Designing a nanobody against a 2Fe-2S ferredoxin-type protein

The target, a 2Fe-2S ferredoxin-type domain-containing protein from Acidobacteriota: MIEIEICGETHQVPENNELLRCFQFLSMENISLGDFCWNGDCANCQVWLETENSEKPALSCRTKVAEKMKIVRMAEEIRI

The starting nanobody: EVQLVESGGGLVQAGGSLRLSCVASGISISRRLIAWYRQPPGNERDWVATINDKGPEYADSVKGRFTVSRDNAKNTLYLQMNSLEPEDTATYYCWDALYDIWGQGTLVTVSS

Modelled complex:
């Protein structure tokens, strides 16, 4: 289990997973039933990660989770 | 093979305009998350603008001056840069989120 921050709230999530799977761990029903492609062809899983100077976009279905990762905002399709 | 190729960079005076192009091959850029980044001399790459199927978004430093768009028929991403400032001097890269692939970059130099 590793710690990440999602929109200002700290969560413990399984390591060695894509971020969208970590969201599924936190909110199984909403993520499993959500309108996600899980293969990067759409942007419904898009998040914004904090960087040193600003923020950057990422696809949570293609992004490996990391310790102390900070998600500053998310696509509205992501309901945790 | 997936490739992104940027072009359109050059030397421009402050207040001027440039239009950058990113031609994609081996992938379709339609409906995907694709973005422009820039790397100022001696600094890390910074996100500039992104576009997906819901439209464009911009970093605060370029909002109102830069416009990202794409031509799906030409499989090409564009960055229209207006009101250029010396701080905009950088190598500009396009980036595809699905494959985590970068182009070679195109240099933009804004002189005062």
């Amino acid at each position: 289990m590793i710690e990440i921050e999602i929109c200002g709230e700290t969560h413990q999530v399984p390591e060695n997973n894509e971020l969208l799977r970590c969201f599924q761990f936190l909110s199984m029903e909403n993520i499993s039933l959500g309108d996600f492609c899980w293969n990067g062809d759409c942007a419904n899983c898009q998040v914004w990660l904090e960087t040193e100077n600003s923020e950057k976009p990422a696809l949570s279905c293609r992004t490996k989770v990391a310790e102390k990762m900070k998600i500053v905002r998310m696509a509205e399709e992501i309901r945790i | 093979e997936v490739q992104l190729v940027e072009s359109g960079g050059g030397l421009v005076q402050a207040g001027g305009s440039l239009r950058l192009s990113c031609v994609a091959s081996g992938i379709s850029i339609s409906r995907r998350l694709i973005a422009w980044y820039r790397q100022p001399p001696g600094n890390e790459r910074d996100w500039v603008a992104t576009i997906n199927d819901k439209g464009p978004e911009y970093a605060d430093s370029v909002k109102g001056r830069f416009t990202v768009s794409r031509d799906n028929a030409k499989n090409t991403l564009y960055l229209q840069m207006n009101s250029l400032e010396p701080e905009d001097t950088a190598t500009y890269y396009c980036w595809d989120a699905l494959y985590d692939i970068w182009g070679q970059g195109t240099l933009v130099t804004v002189s005062s």

The site combined a strand surface, including target Q46, W48, P57, L59 and R73, with loops carrying G40, D41, A43, R62 and E77. The binder met it with all three complementarity-determining regions (CDRs) and with framework residue W47. All structures and outcomes here were computed predictions, untested by experiment.

Round 1. The edits were T50D/L98I. Binder T50, in CDR2, had rested on target W48; L98, in CDR3, had touched target G40 and R62, with a backbone hydrogen bond to the latter. The pair was predicted to be neutral for binding, so the starting design stayed. D50 lay against target P57 instead, while I98 kept the G40 contact and backbone bond but stopped packing against R62.

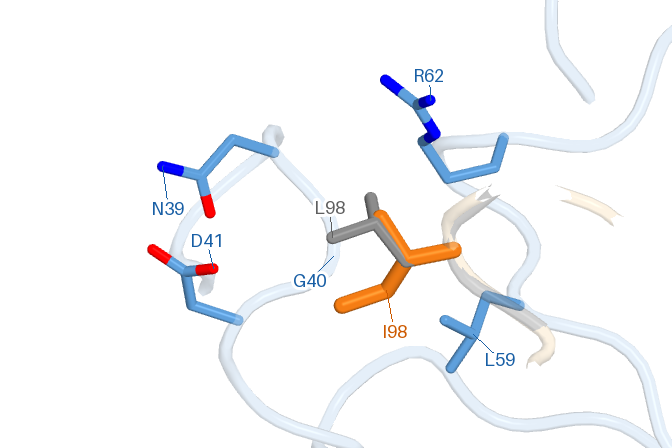
L98I near target G40, L59 and R62, with the old side chain gray, the new one orange and target residues blue. The close-ups each come from a single predicted structure, whose polar contacts are dashed; the description keeps to bonds found in a majority of the models.

Round 2. L33F changed a CDR1 leucine nestled against target Q46, P57, A58 and L59. The predicted interaction suffered greatly, and the edit was dropped. No reliable bound structure emerged, but a rigid aromatic ring was plausibly too bulky for the space leucine filled.

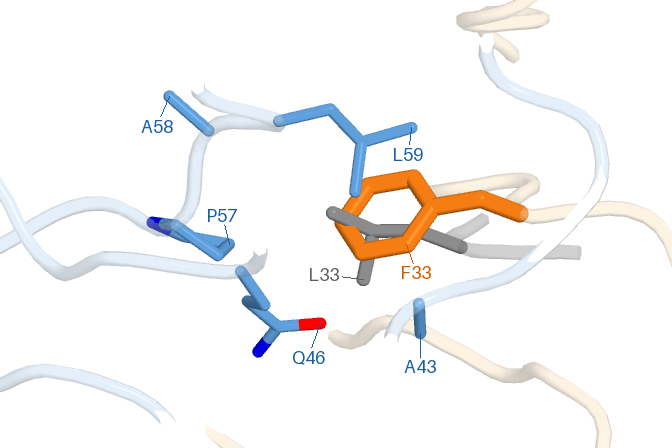
L33F beside target Q46, P57, A58 and L59.

Round 3. N52G removed a CDR2 side chain that touched target A43 and hydrogen-bonded to Q46. Judged against the starting design, it diminished predicted binding and was set aside. Its placement was uncertain, though losing the amide that paired with Q46 was a likely cost.

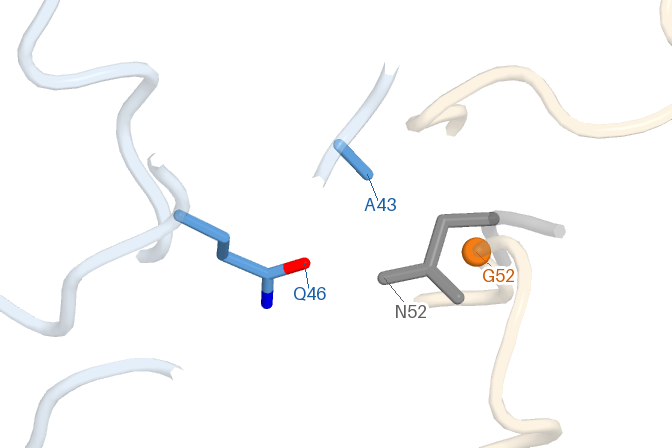
N52G beside target A43 and Q46.

Round 4. L98T replaced the CDR3 leucine lying against target G40 and R62. The variant was expected to associate more readily and became the best design so far. T98 kept the backbone bond to R62, touched G40 and added a hydrogen bond to its backbone; binder R32 also gained packing against target D41. A smaller, polar residue seemed to suit this loop better.

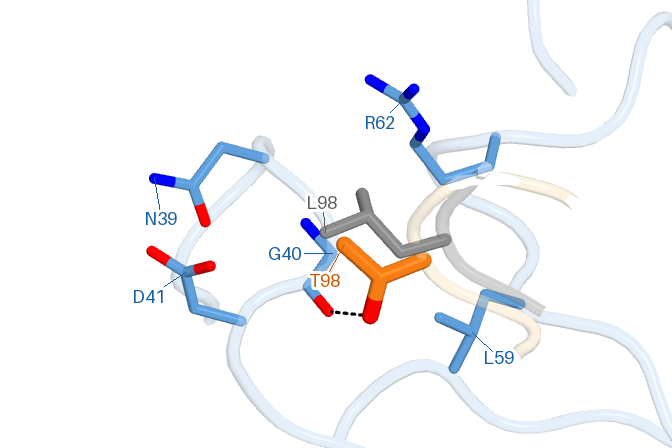
L98T among target G40, D41 and R62.

Round 5. T50Y/N52T altered the CDR2 threonine on target W48 and the asparagine at target A43 and Q46. This form was predicted to grip far less tightly than the best design so far and was discarded. It could not be placed reliably. Crowding by tyrosine, loss of the asparagine's hydrogen bond, or both could have been responsible.

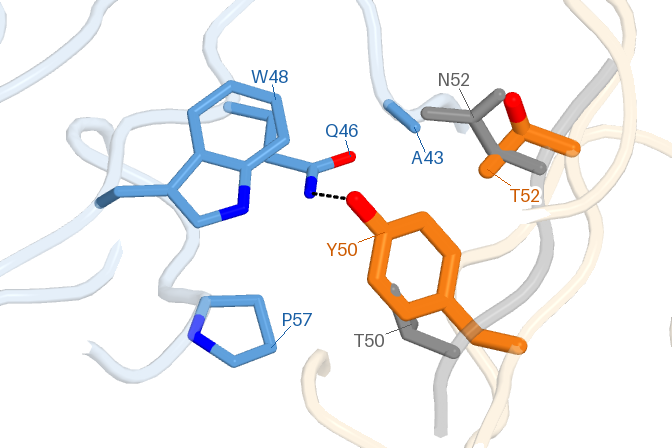
T50Y/N52T with target A43, Q46, W48 and P57.

Round 6. T98F replaced the threonine bonded to the backbone of target G40. It was predicted to be detrimental, so threonine stayed. F98 packed against target R62 and kept the backbone bond there, but lost contact with G40; the ring apparently offered too little in exchange.

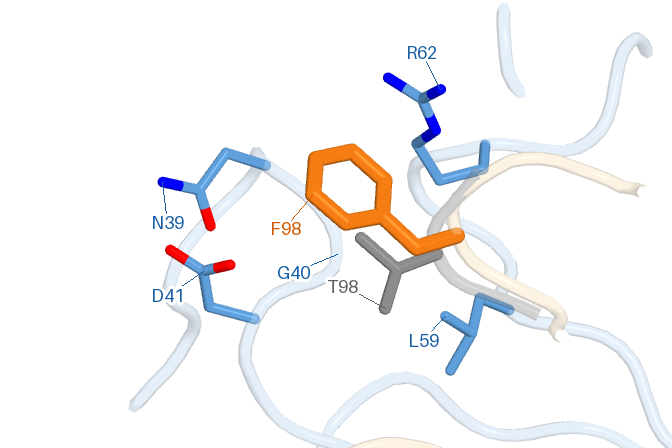
T98F near target G40, L59 and R62.

Round 7. L33M/T98W changed the leucine on target Q46 and P57 to L59, and the threonine at target G40 and R62. The modelled interaction suffered, and neither edit was kept. M33 retained leucine's partners, W98 spread over target N39, G40, C61 and R62, and binder K54 gained a hydrogen bond to target N44. However, the hydrogen bond to G40 vanished, as did binder R32's packing against target D41. Broader contact did not ensure a better design, though neither edit could be blamed alone.

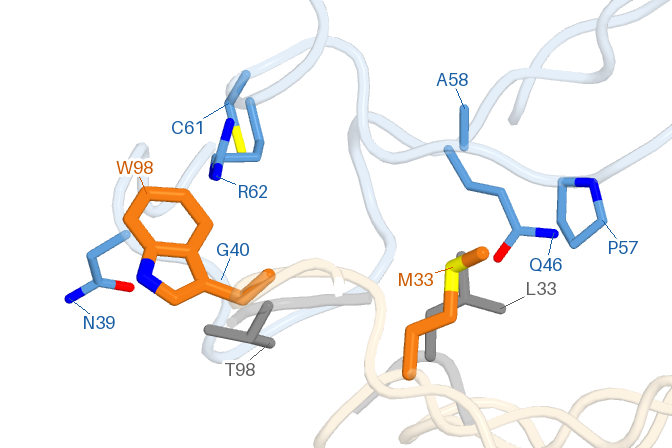
L33M/T98W with target N39, G40, Q46, P57, C61 and R62.

Round 8. R31K/W95T changed a CDR1 arginine that only grazed target D41, C42 and A43, and a CDR3 tryptophan lightly touching target P57. Judged against the best design so far, the pair sharply diminished predicted binding and was dropped. No dependable pose resulted, and such faint contacts did not explain the loss. W95 may have supported the binder's own loops, but its effect was not isolated.

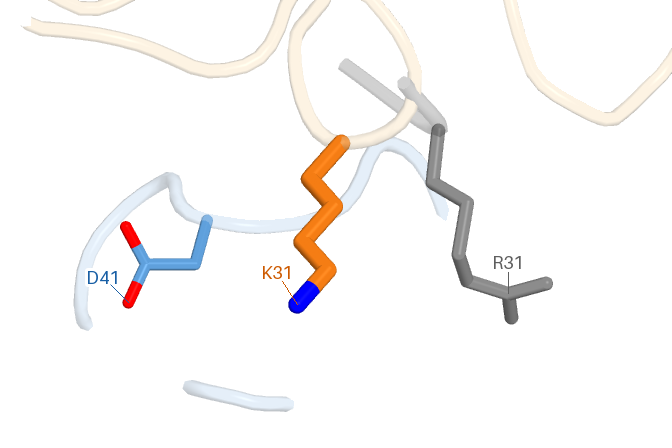
R31K near target D41, with the variant laid onto the earlier design's pose.

Round 9. E57D shortened a CDR2 glutamate that leaned on target W48 and formed a salt bridge with R73. The variant was expected to associate about as readily, and glutamate stayed. Aspartate preserved both interactions, probably explaining the tie. Elsewhere, binder K54 gained a salt bridge to target E76, while binder N52 lost contact with target A43.

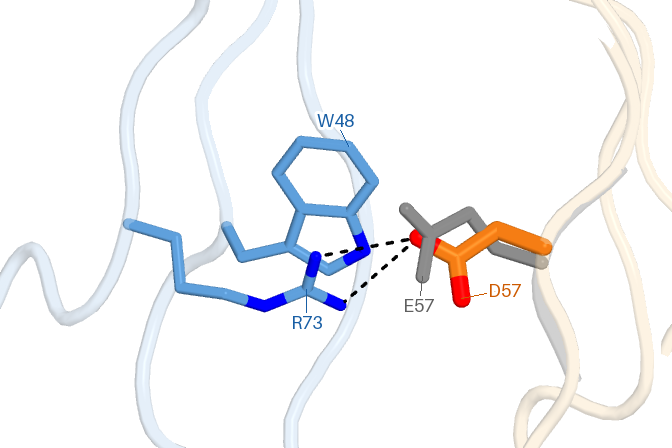
E57D beside target W48 and R73.

Round 10. R31N/T98G replaced the arginine skimming target D41 to A43 and the threonine bonded to target G40 and R62. This form was predicted to grip more tightly, and both edits were carried forward. N31 remained peripheral, while G98 kept only the backbone bond to R62. The contacts did not explain the gain. Glycine may have let the loop settle more comfortably, but either edit could have contributed.

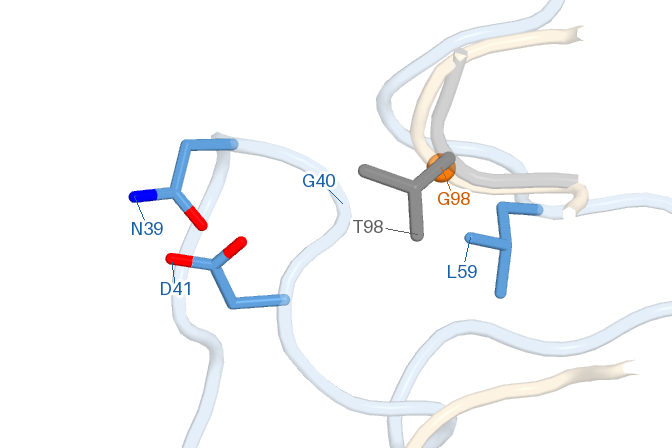
T98G near target N39, G40, D41 and L59.

Round 11. E57T removed the binder carboxylate paired with target R73, beside W48. It was computed to be roughly neutral and was not adopted. T57 still touched W48, but the salt bridge disappeared, along with binder T50's contact with W48. The bridge therefore seemed to add little, as often happens when water competes for the charges.

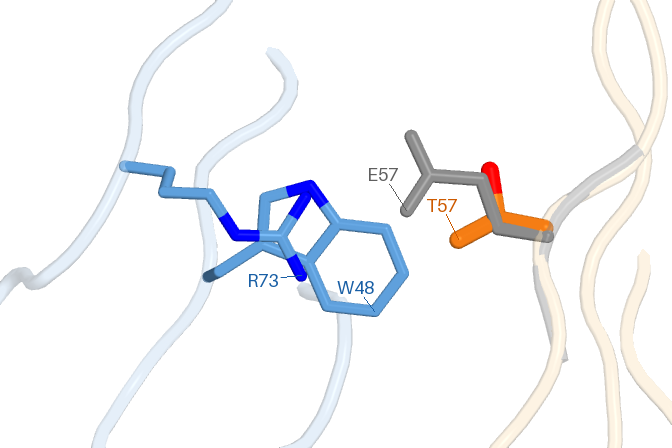
E57T beside target W48 and R73.

Round 12. L33R replaced the leucine then touching target Q46, A58 and L59. The predicted interaction suffered severely, and leucine stayed. There was no trustworthy structure to inspect, but a long, charged side chain probably fitted poorly against this uncharged patch.

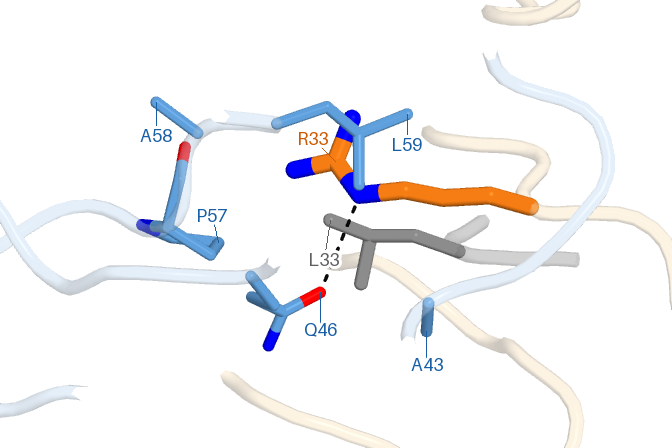
L33R facing target Q46, P57, A58 and L59.

Round 13. G98S added a small side chain where the binder made only a backbone bond to target R62. Judged against the best design so far, it weakened predicted binding, so glycine stayed. S98 kept that bond and also touched target G40, so lost contacts were not the cause. The loop may have preferred glycine's compactness or backbone freedom.

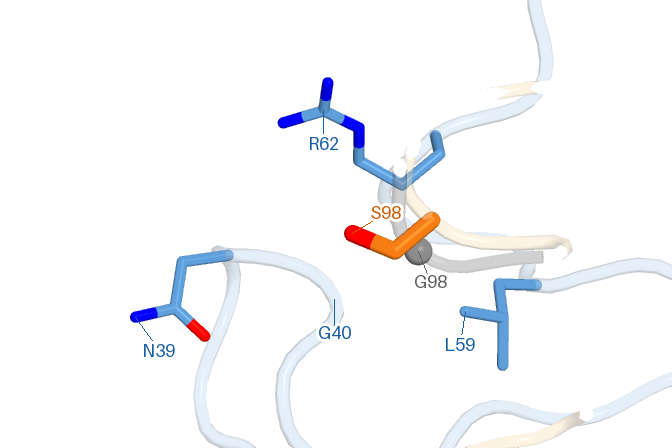
G98S near target G40, L59 and R62.

Round 14. I34V trimmed a CDR1 residue that had no persistent contact with the target. The variant was expected to associate more readily and became the best design so far. V34 made no lasting contact either, leaving the gain unexplained at the interface. A change in internal packing might have adjusted neighboring binder residues R32 and L33.

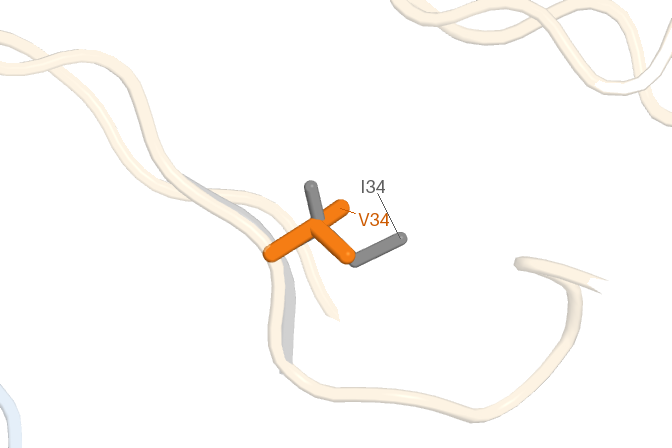
I34V, with no target residue close enough to be drawn.

Round 15. E57Y/A97W changed the glutamate at target W48 and R73 and a CDR3 alanine resting on target L59. This form was predicted to grip far less tightly and was discarded. Its binding geometry was unresolved. Since position 57 had tolerated other edits, crowding by W97 was a reasonable suspicion, although the bulky tyrosine could also have interfered.

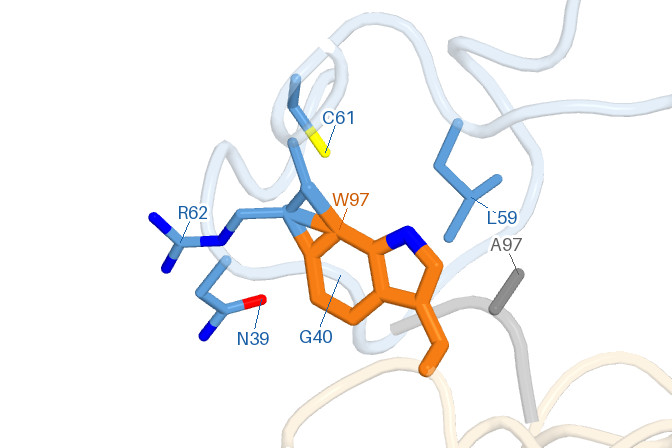
A97W near target G40, L59, C61 and R62.

Round 16. T50W enlarged the CDR2 residue lying against target W48. It was predicted to be strongly detrimental, and threonine stayed. No convincing complex formed in the model. Together with the earlier tyrosine-containing variant, this suggested too little room for an aromatic ring at position 50.

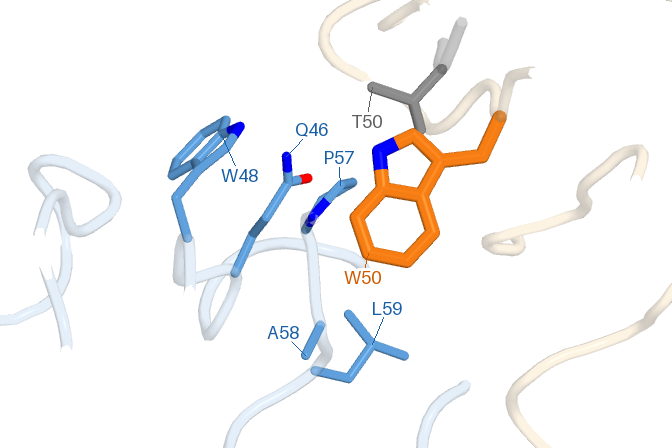
T50W beside target Q46, W48 and P57.

Round 17. L33V shortened the leucine that now contacted target Q46 and L59. The computed interaction suffered greatly, and the edit was dropped. The variant had no well-defined placement. Valine is also hydrophobic, but it branches nearer the backbone and reaches less far, so the patch probably required leucine's shape as well as its chemistry.

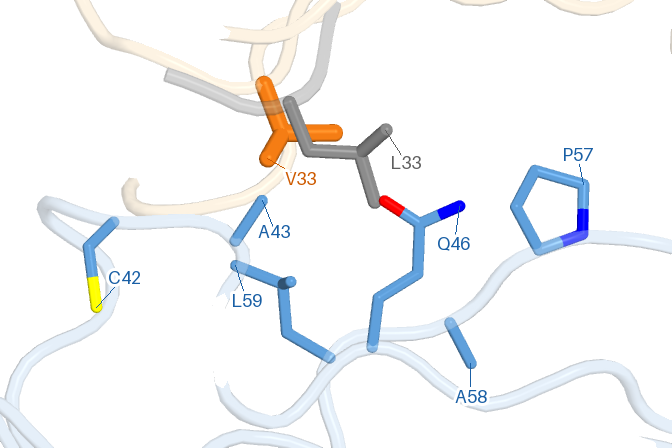
L33V facing target Q46, P57, A58 and L59.

Round 18. G98L restored the original leucine at the position whose backbone bonded to target R62. Judged against the best design so far, it greatly diminished predicted binding and was not kept. L98 retained the bond and pressed against target G40 and R62, while binder L33 regained target P57 and A58. These added contacts did not explain the loss; as with serine, a side chain may have hindered the loop's preferred shape.

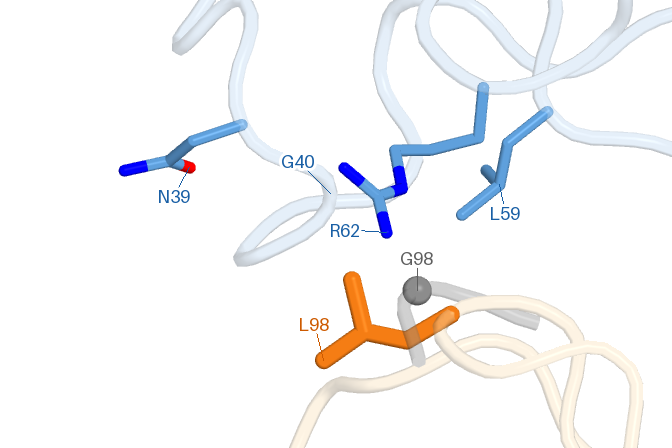
G98L near target G40, L59 and R62.

The best design overall came from round 14 and carried R31N/I34V/L98G relative to the start. It was predicted to bind far better than the starting nanobody, with a confidently modelled interface.

Its sequence: EVQLVESGGGLVQAGGSLRLSCVASGISISNRLVAWYRQPPGNERDWVATINDKGPEYADSVKGRFTVSRDNAKNTLYLQMNSLEPEDTATYYCWDAGYDIWGQGTLVTVSS

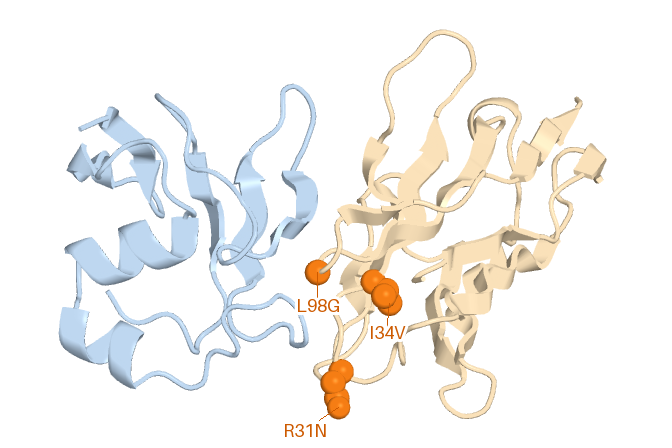
The whole final complex, with the target pale blue, the binder pale orange and side chains that differ from the start as orange spheres.

Against this target, the predictions favored leucine at binder position 33, facing target Q46 and L59, and asparagine at 52, hydrogen-bonded to Q46. At 98 they favored glycine, which kept the backbone bond to target R62 without a side chain. Valine at 34 helped, apparently indirectly, while the contribution of N31 was never isolated.

The final interface also used binder R32 at target G40 and D41, binder K54 at target E77, and binder W47 and W95 around target P57, although none was edited alone. Binder position 57 accepted glutamate, aspartate or threonine, each touching target W48, and its charge appeared dispensable.

The predictions favored keeping the small binder residues T50 and A97, with firmer evidence for T50. They disfavored aromatic rings at 33, 50 and 98, arginine or valine at 33, and glycine at 52. A close fit on the target's strands and a compact CDR3 beside its loops appeared to matter more than additional contacts.